# Side-chain substitutions in a minibinder against a bacterial nucleotidyl transferase domain

An arginine on a loop, with other arginines and several leucines nearby, marks the site considered here. The target is a bacterial polymerase nucleotidyl transferase domain-containing protein, and the binder is an 85-residue minibinder. All structures and outcomes below come from computational prediction, and none from experiment.

Target sequence: MKTKKEYIELLRSYFLNNAKGYGVVRMALFGSVVRNEQTENSDVDVAYEGEANLLLRSRMKQELESLFGCKVDLVRLRKQLAGSDFGKNISKDLVYV

Starting binder: MSSLERQAEAVFEKFARAGMDEDVLANLREMVKKGSFVQLPVGAREEVKYLRKIGAISEEAFKKGMEHVKELEKVAKKMKKAAAQ

This is the structural model for those sequences.
């Protein structure tokens, strides 16, 4: 099982080498990984900023799952999140790469 | 607009009423225009799951949304077949 630091390093590399070229503005980890509460069955929670593009989201989810070796929950940051309990909770945990 | 494109648009209008964002809906419509028929229902499914995860829709609306995704899958399959001819 990878550590918080290892996930940060992998995501930063992915952002710089792949996602930035796709037009992604920023990427972050959140959830149990950043709180050091992950289990082997936990999804790794990743957030990104960018335009709505469902094909790109699907592509990035698959690429990140291959890179991390586990399930990834990939969430686009958008204004609906800012107004939700989910969005308010994750804003405390975001670790931008 | 073809009959299949009209059927897809009717599903998109159901998604709109269920609270799917206009920028996501515009992206789904673009997939129809570009012929991304395999990935079209996959994207819609992931968005319906996302809306449920963030509490934007009820469990009942989620079940209906998944029915709409199945409807879209049928339309997308027909669109893919038609485009191959």
């Amino acid at each position: 099982m990878k550590t918080k630091k290892e996930y940060i390093e992998l995501l930063r590399s992915y952002f710089l080498n792949n996602a930035k070229g796709y037009g992604v503005v920023r990427m972050a980890l959140f959830g149990s990984v950043v709180r050091n509460e992950q289990t082997e069955n936990s999804d790794v929670d990743v957030a990104y900023e960018g335009e709505a593009n469902l094909l790109l989201r699907s592509r990035m989810k698959q690429e990140l799952e291959s890179l991390f070796g586990c399930k990834v929950d990939l969430v686009r940051l958008r204004k609906q999140l800012a107004g939700s309990d989910f969005g308010k909770n994750i804003s405390k945990d975001l670790v931008y790469v | 607009m073809s009959s299949l494109e009209r059927q897809a648009e009717a599903v998109f209008e159901k998604f709109a009423r269920a609270g799917m964002d206009e920028d996501v809906l515009a992206n789904l419509r673009e997939m129809v225009k570009k012929g991304s028929f395999v990935q079209l229902p996959v994207g819609a499914r992931e968005e319906v799951k996302y809306l449920r995860k963030i509490g934007a829709i009820s469990e009942e609306a989620f079940k209906k949304g998944m029915e709409h995704v199945k409807e879209l899958e049928k339309v997308a399959k027909k669109m893919k077949k038609a485009a191959a001819q």

The binder's second helix lies against target residues A52 to L55, while its third faces the loop arginine, R78, along with R57 and the strand from D73 to R76. Each variant carries substitutions in the binder and is compared with the current lead, the best design up to that point.

1. E47K reverses the charge of a third-helix glutamate that forms salt bridges with target R57 and R78. The variant ranks worse. It has no reliably predicted pose, probably because lysine brings repulsion where there was attraction.

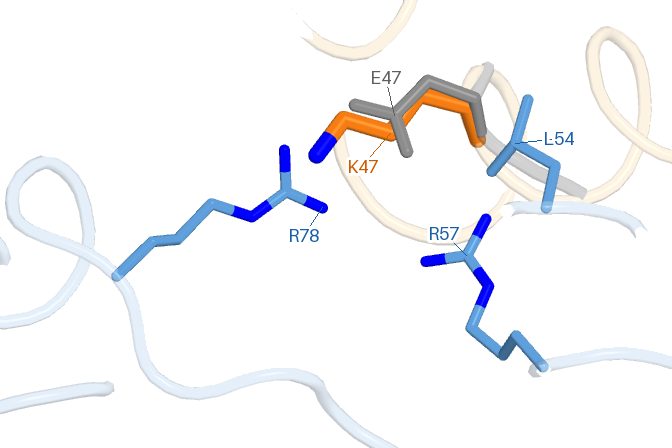
E47K is overlaid on the earlier pose near target L54, R57 and R78, with the old side chain gray, the new one orange and target residues blue. Each close-up shows one of several predicted models, with close polar atoms joined by dashes; the discussion ignores those that don't recur across predictions.

2. Y50F/I54N alters the third helix, where Y50 rests on target V75, R78 and L81 and hydrogen-bonds to R78, and I54 meets target L81 and F86. The pair ranks worse, and its placement is uncertain. Losing either the hydroxyl or the nonpolar isoleucine could be responsible.

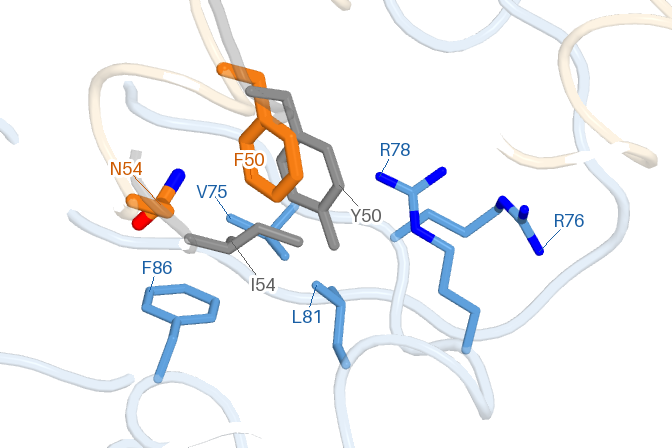
Y50F/I54N is shown with target V75, R76, R78, L81 and F86.

3. Y50Q exchanges the same tyrosine, lying against target V75, R78 and L81, for a flexible amide. This variant ranks far better and becomes the current lead. Q50 still touches target V75, and it hydrogen-bonds to R57, R78 and the backbone of L74 and R76. Elsewhere, binder N27 gains contact with target A52 and binder A56 with target Q80, while binder D21 loses its salt bridge to R78. An amide both donates and accepts hydrogen bonds, which likely suits this polar spot better than a ring does.

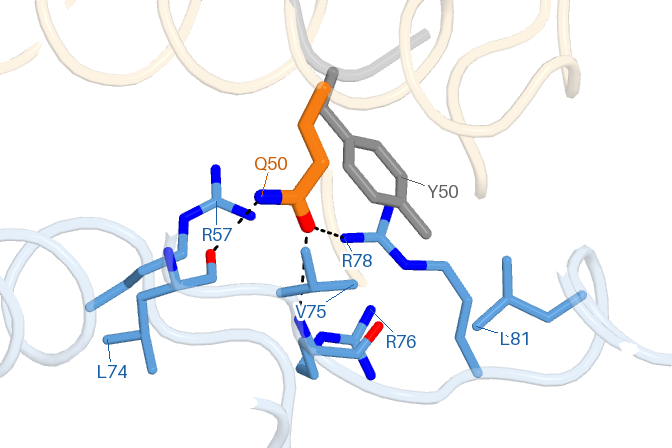
Y50Q is shown with target R57, L74, V75, R76, R78 and L81.

4. Q50K puts lysine in place of the glutamine that bonds to the target's arginines and strand backbone. It ranks far worse, with no dependable pose. Lysine cannot accept hydrogen bonds, and target R57 and R78 presumably repel it.

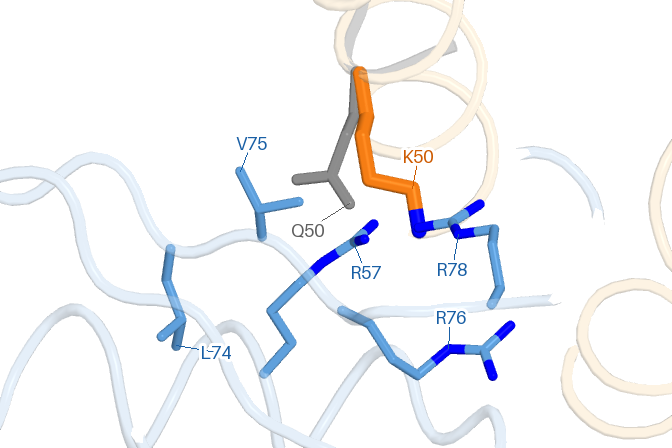
Q50K is overlaid on the earlier pose with target R57, L74, V75, R76 and R78.

5. L51Y enlarges a third-helix leucine that only grazes target R78 and Q80. The result ranks worse. The tyrosine rests on Q80, but binder G19 loses its backbone hydrogen bond to that residue, and packing lapses between binder D21 and target Q80 and between binder N27 and target A52. The ring may push its neighbors out of position.

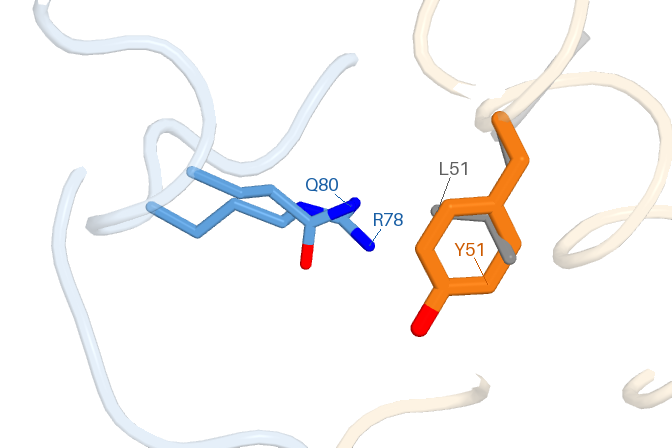
L51Y is shown with target R78 and Q80.

6. Q50R replaces the amide bonded to target R57, R78 and the strand with arginine. The variant ranks far worse and cannot be placed with confidence. As with lysine, positive charge seems unwelcome beside the target's arginines.

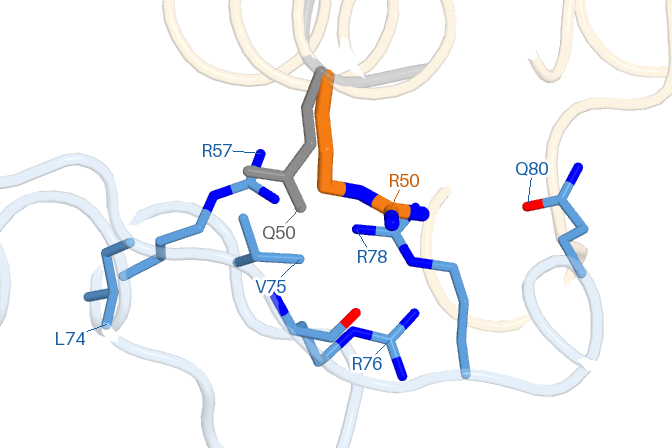
Q50R is overlaid on the earlier pose with target R57, L74, V75, R76, R78 and Q80.

7. M31A shortens a second-helix methionine that leans on target L55. It ranks worse. Alanine makes no consistent contact, and binder G19 and A56 lose their contacts with target Q80. A long nonpolar side chain is probably needed to reach the leucine.

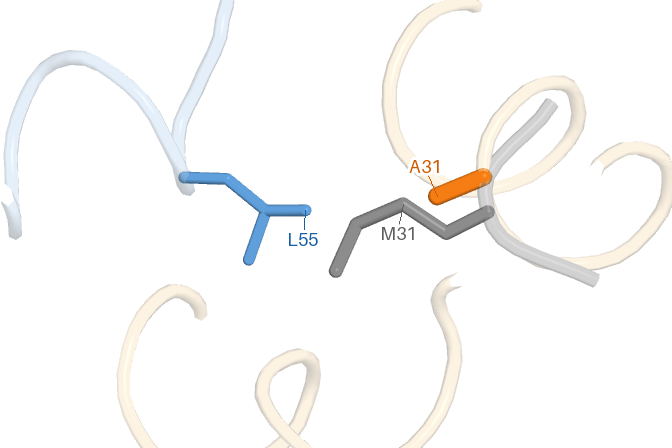
M31A is shown with target L55.

8. N27S/G43R changes both interface helices. N27 touches target A52 and N53 and hydrogen-bonds to the backbone of L54, while G43 just brushes target L54 and R57. Together they rank far worse, leaving no trustworthy pose. Serine may be too short for the backbone bond, or arginine may crowd and repel R57; the effects cannot be separated.

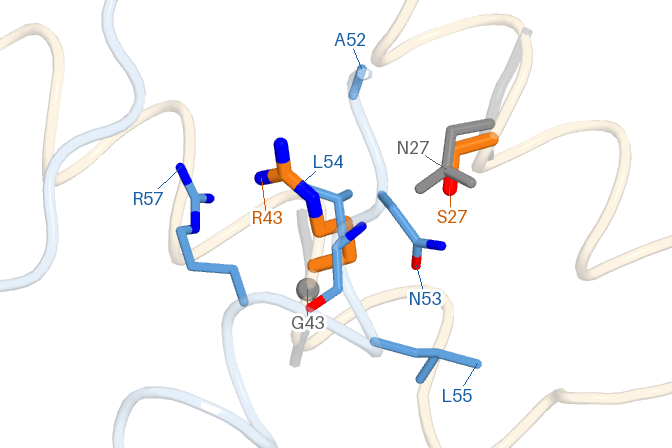
N27S/G43R is overlaid on the earlier pose with target A52, N53, L54, L55 and R57.

9. E47D shortens the acid that pairs with target R57 and R78 by one methylene group. This design ranks far worse, and its pose is unresolved. Since the charge is unchanged, the reach of the carboxylate appears to matter.

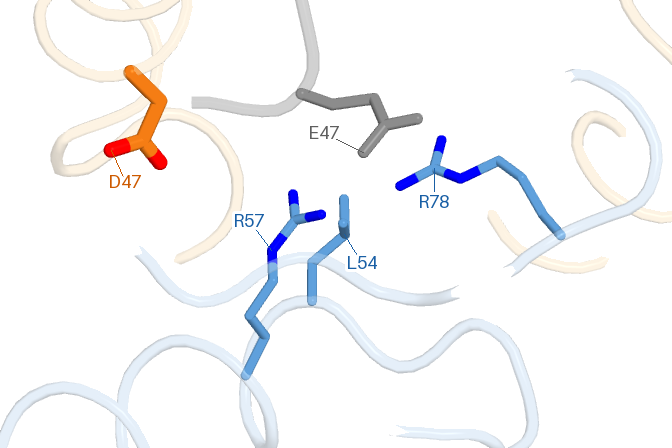
E47D is overlaid on the earlier pose with target L54, R57 and R78.

10. D23V replaces a second-helix aspartate that touches target A52 and forms a salt bridge with R76. It ranks far worse. Valine keeps the A52 contact but not the salt bridge. Binder N27 shifts its packing from target A52 to L54, and binder G19 and D21 lose contacts with target Q80. The missing charge pair is the likeliest cause.

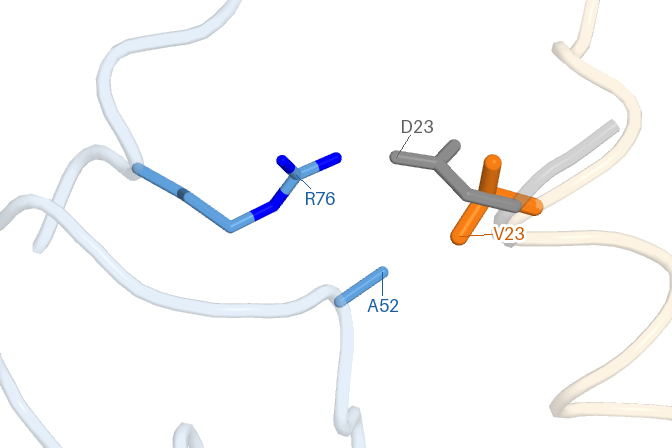
D23V is shown with target A52 and R76.

11. A56L enlarges a loop alanine that sits against target Q80. The variant ranks better and is the new current lead, carrying Y50Q/A56L. Leucine reaches target R78, Q80 and L81, although the backbone bond from binder G19 to Q80 disappears. The broader packing plausibly outweighs that loss.

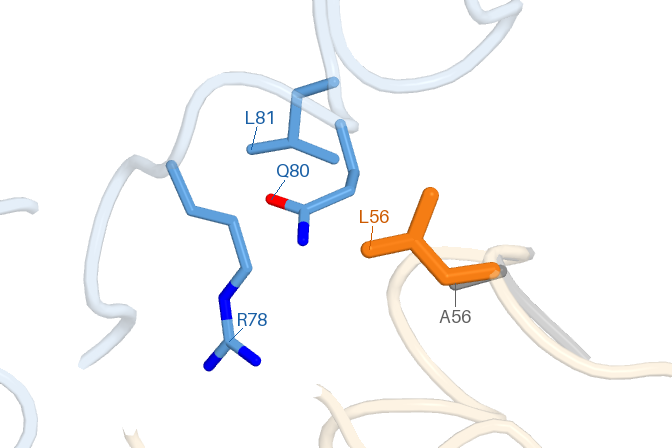
A56L is shown with target R78, Q80 and L81.

12. E47R replaces the glutamate that here touches target L54 and pairs with R57 and R78. It ranks far worse. The new arginine hydrogen-bonds to the backbone of target R76 but lies near the positive charges of R76 and R78. Among other shifts, target R57 gains a salt bridge with binder E46 and loses its hydrogen bond with binder Q50. The new contacts apparently cannot offset repulsion and the lost pairing.

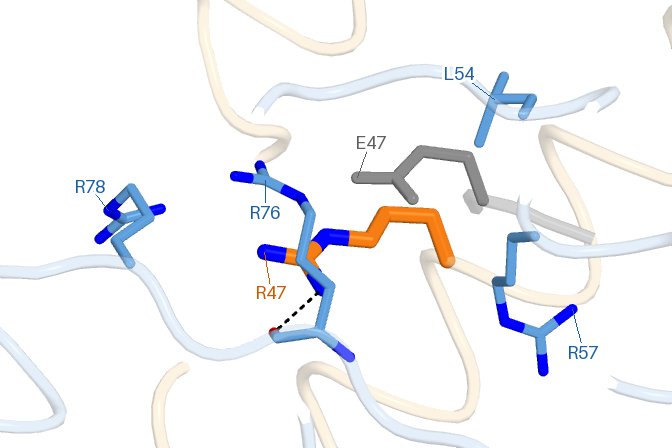
E47R is shown with target L54, R57, R76 and R78.

13. L51H puts a polar ring in place of the leucine that skims target R78. The variant ranks far worse. Histidine has equally little contact, but binder L56 comes away from target R78 and L81, while binder M31, E47 and I54 gain some packing. As with tyrosine here, the harm seems indirect.

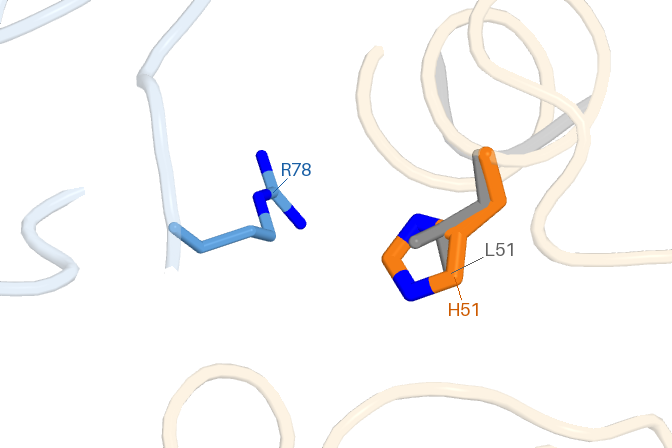
L51H is shown with target R78.

14. S36E adds a charge at a loop serine in faint contact with target L55. This ranks far worse. The glutamate has no lasting partner on the target and the other contacts are unchanged, so the interface does not explain the result.

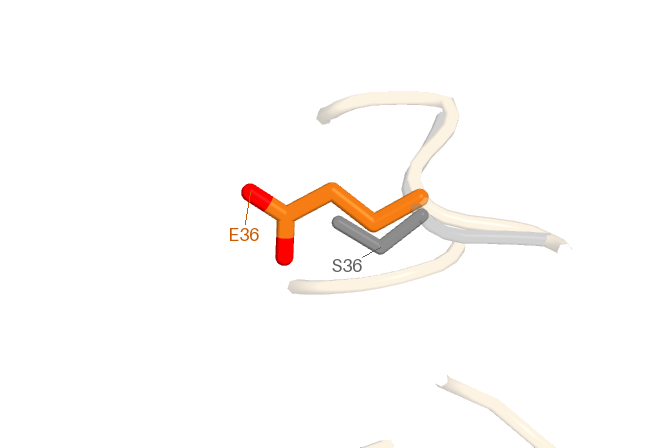
S36E is shown with the old binder overlaid on the new pose and no target residue near enough to draw.

15. D21S/L28A trims two side chains. In the current lead, loop residue D21 again pairs with target R78 and hydrogen-bonds to Q80, while second-helix L28 touches target L54. The combination ranks better and is carried forward. S21 only grazes Q80, and A28 has no stable contact. However, binder M31 now reaches target L54, binder E46 hydrogen-bonds to target S58, and binder I54 meets target R78, while binder E47 leaves target L54. Smaller side chains may let the helices settle differently, but neither substitution can be credited alone.

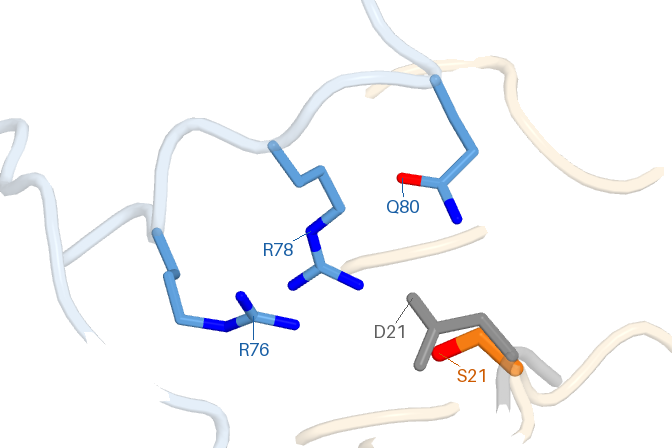
D21S is shown with target R76, R78 and Q80.

16. E47D, now in this new background, shortens a glutamate that lies along target R57 and pairs with both R57 and R78. It again ranks far worse, without a convincing pose, which supports the inference that aspartate is too short.

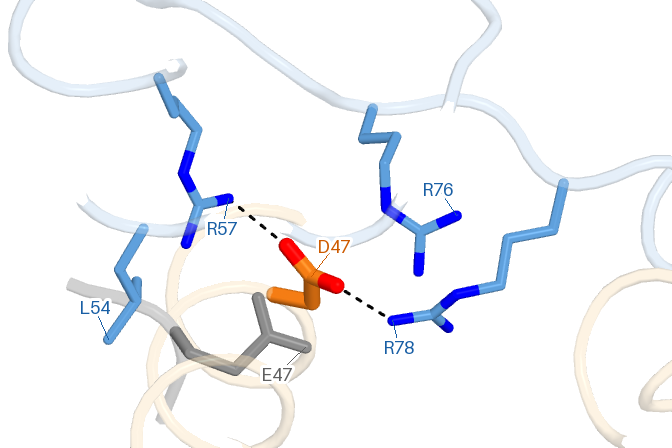
E47D is shown with target L54, R57, R76 and R78.

17. E47Q keeps the length of the side chain bridging target R57 and R78 but removes its charge. The variant ranks far worse, and no reliable pose emerges. Length without negative charge appears insufficient.

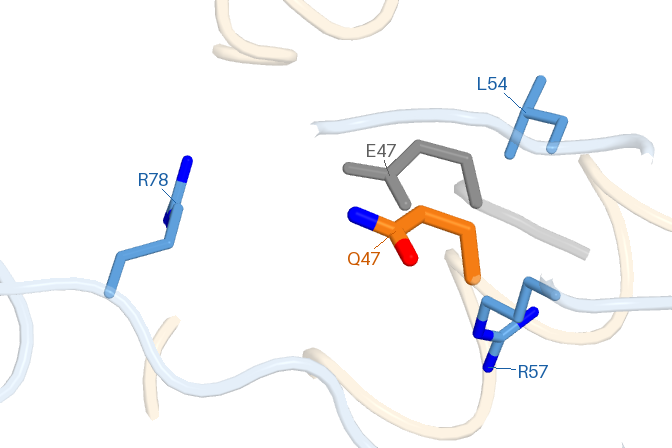
E47Q is shown with target L54, R57 and R78.

The best design overall is variant 15, which carries D21S/L28A/Y50Q/A56L. It ranks far better than the start, and its interface is predicted with confidence.

Final binder: MSSLERQAEAVFEKFARAGMSEDVLANAREMVKKGSFVQLPVGAREEVKQLRKIGLISEEAFKKGMEHVKELEKVAKKMKKAAAQ

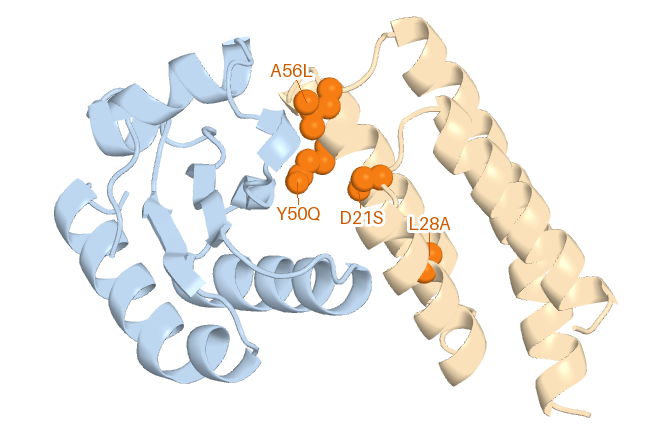
The final complex is shown with the target pale blue, the binder pale orange and side chains that differ from the start as orange spheres.

Against this target, the predictions favor a polar center matched to its R57 and R78. Binder position 47 calls for glutamate, apparently for both charge and reach. Position 50 does best with glutamine, whose amide links those arginines to the target's strand backbone. An acid at binder position 23, facing target R76, is also favored. The final model further retains binder N27 against the backbone of target L54 and binder K53 paired with target D73, though neither is varied alone.

Around this center, the predictions favor nonpolar packing, with binder M31 on target L54 and L55 and binder L56 on target R78, Q80 and L81. Binder I54 lies alongside, covering target L81 and F86. Small residues at binder positions 21 and 28 are favored as a pair. The changes to avoid in the binder, by these predictions, are positive charge at 47 or 50, a shorter or neutral residue at 47, loss of the acid at 23, truncation at 31, tyrosine or histidine at 51, and glutamate at 36.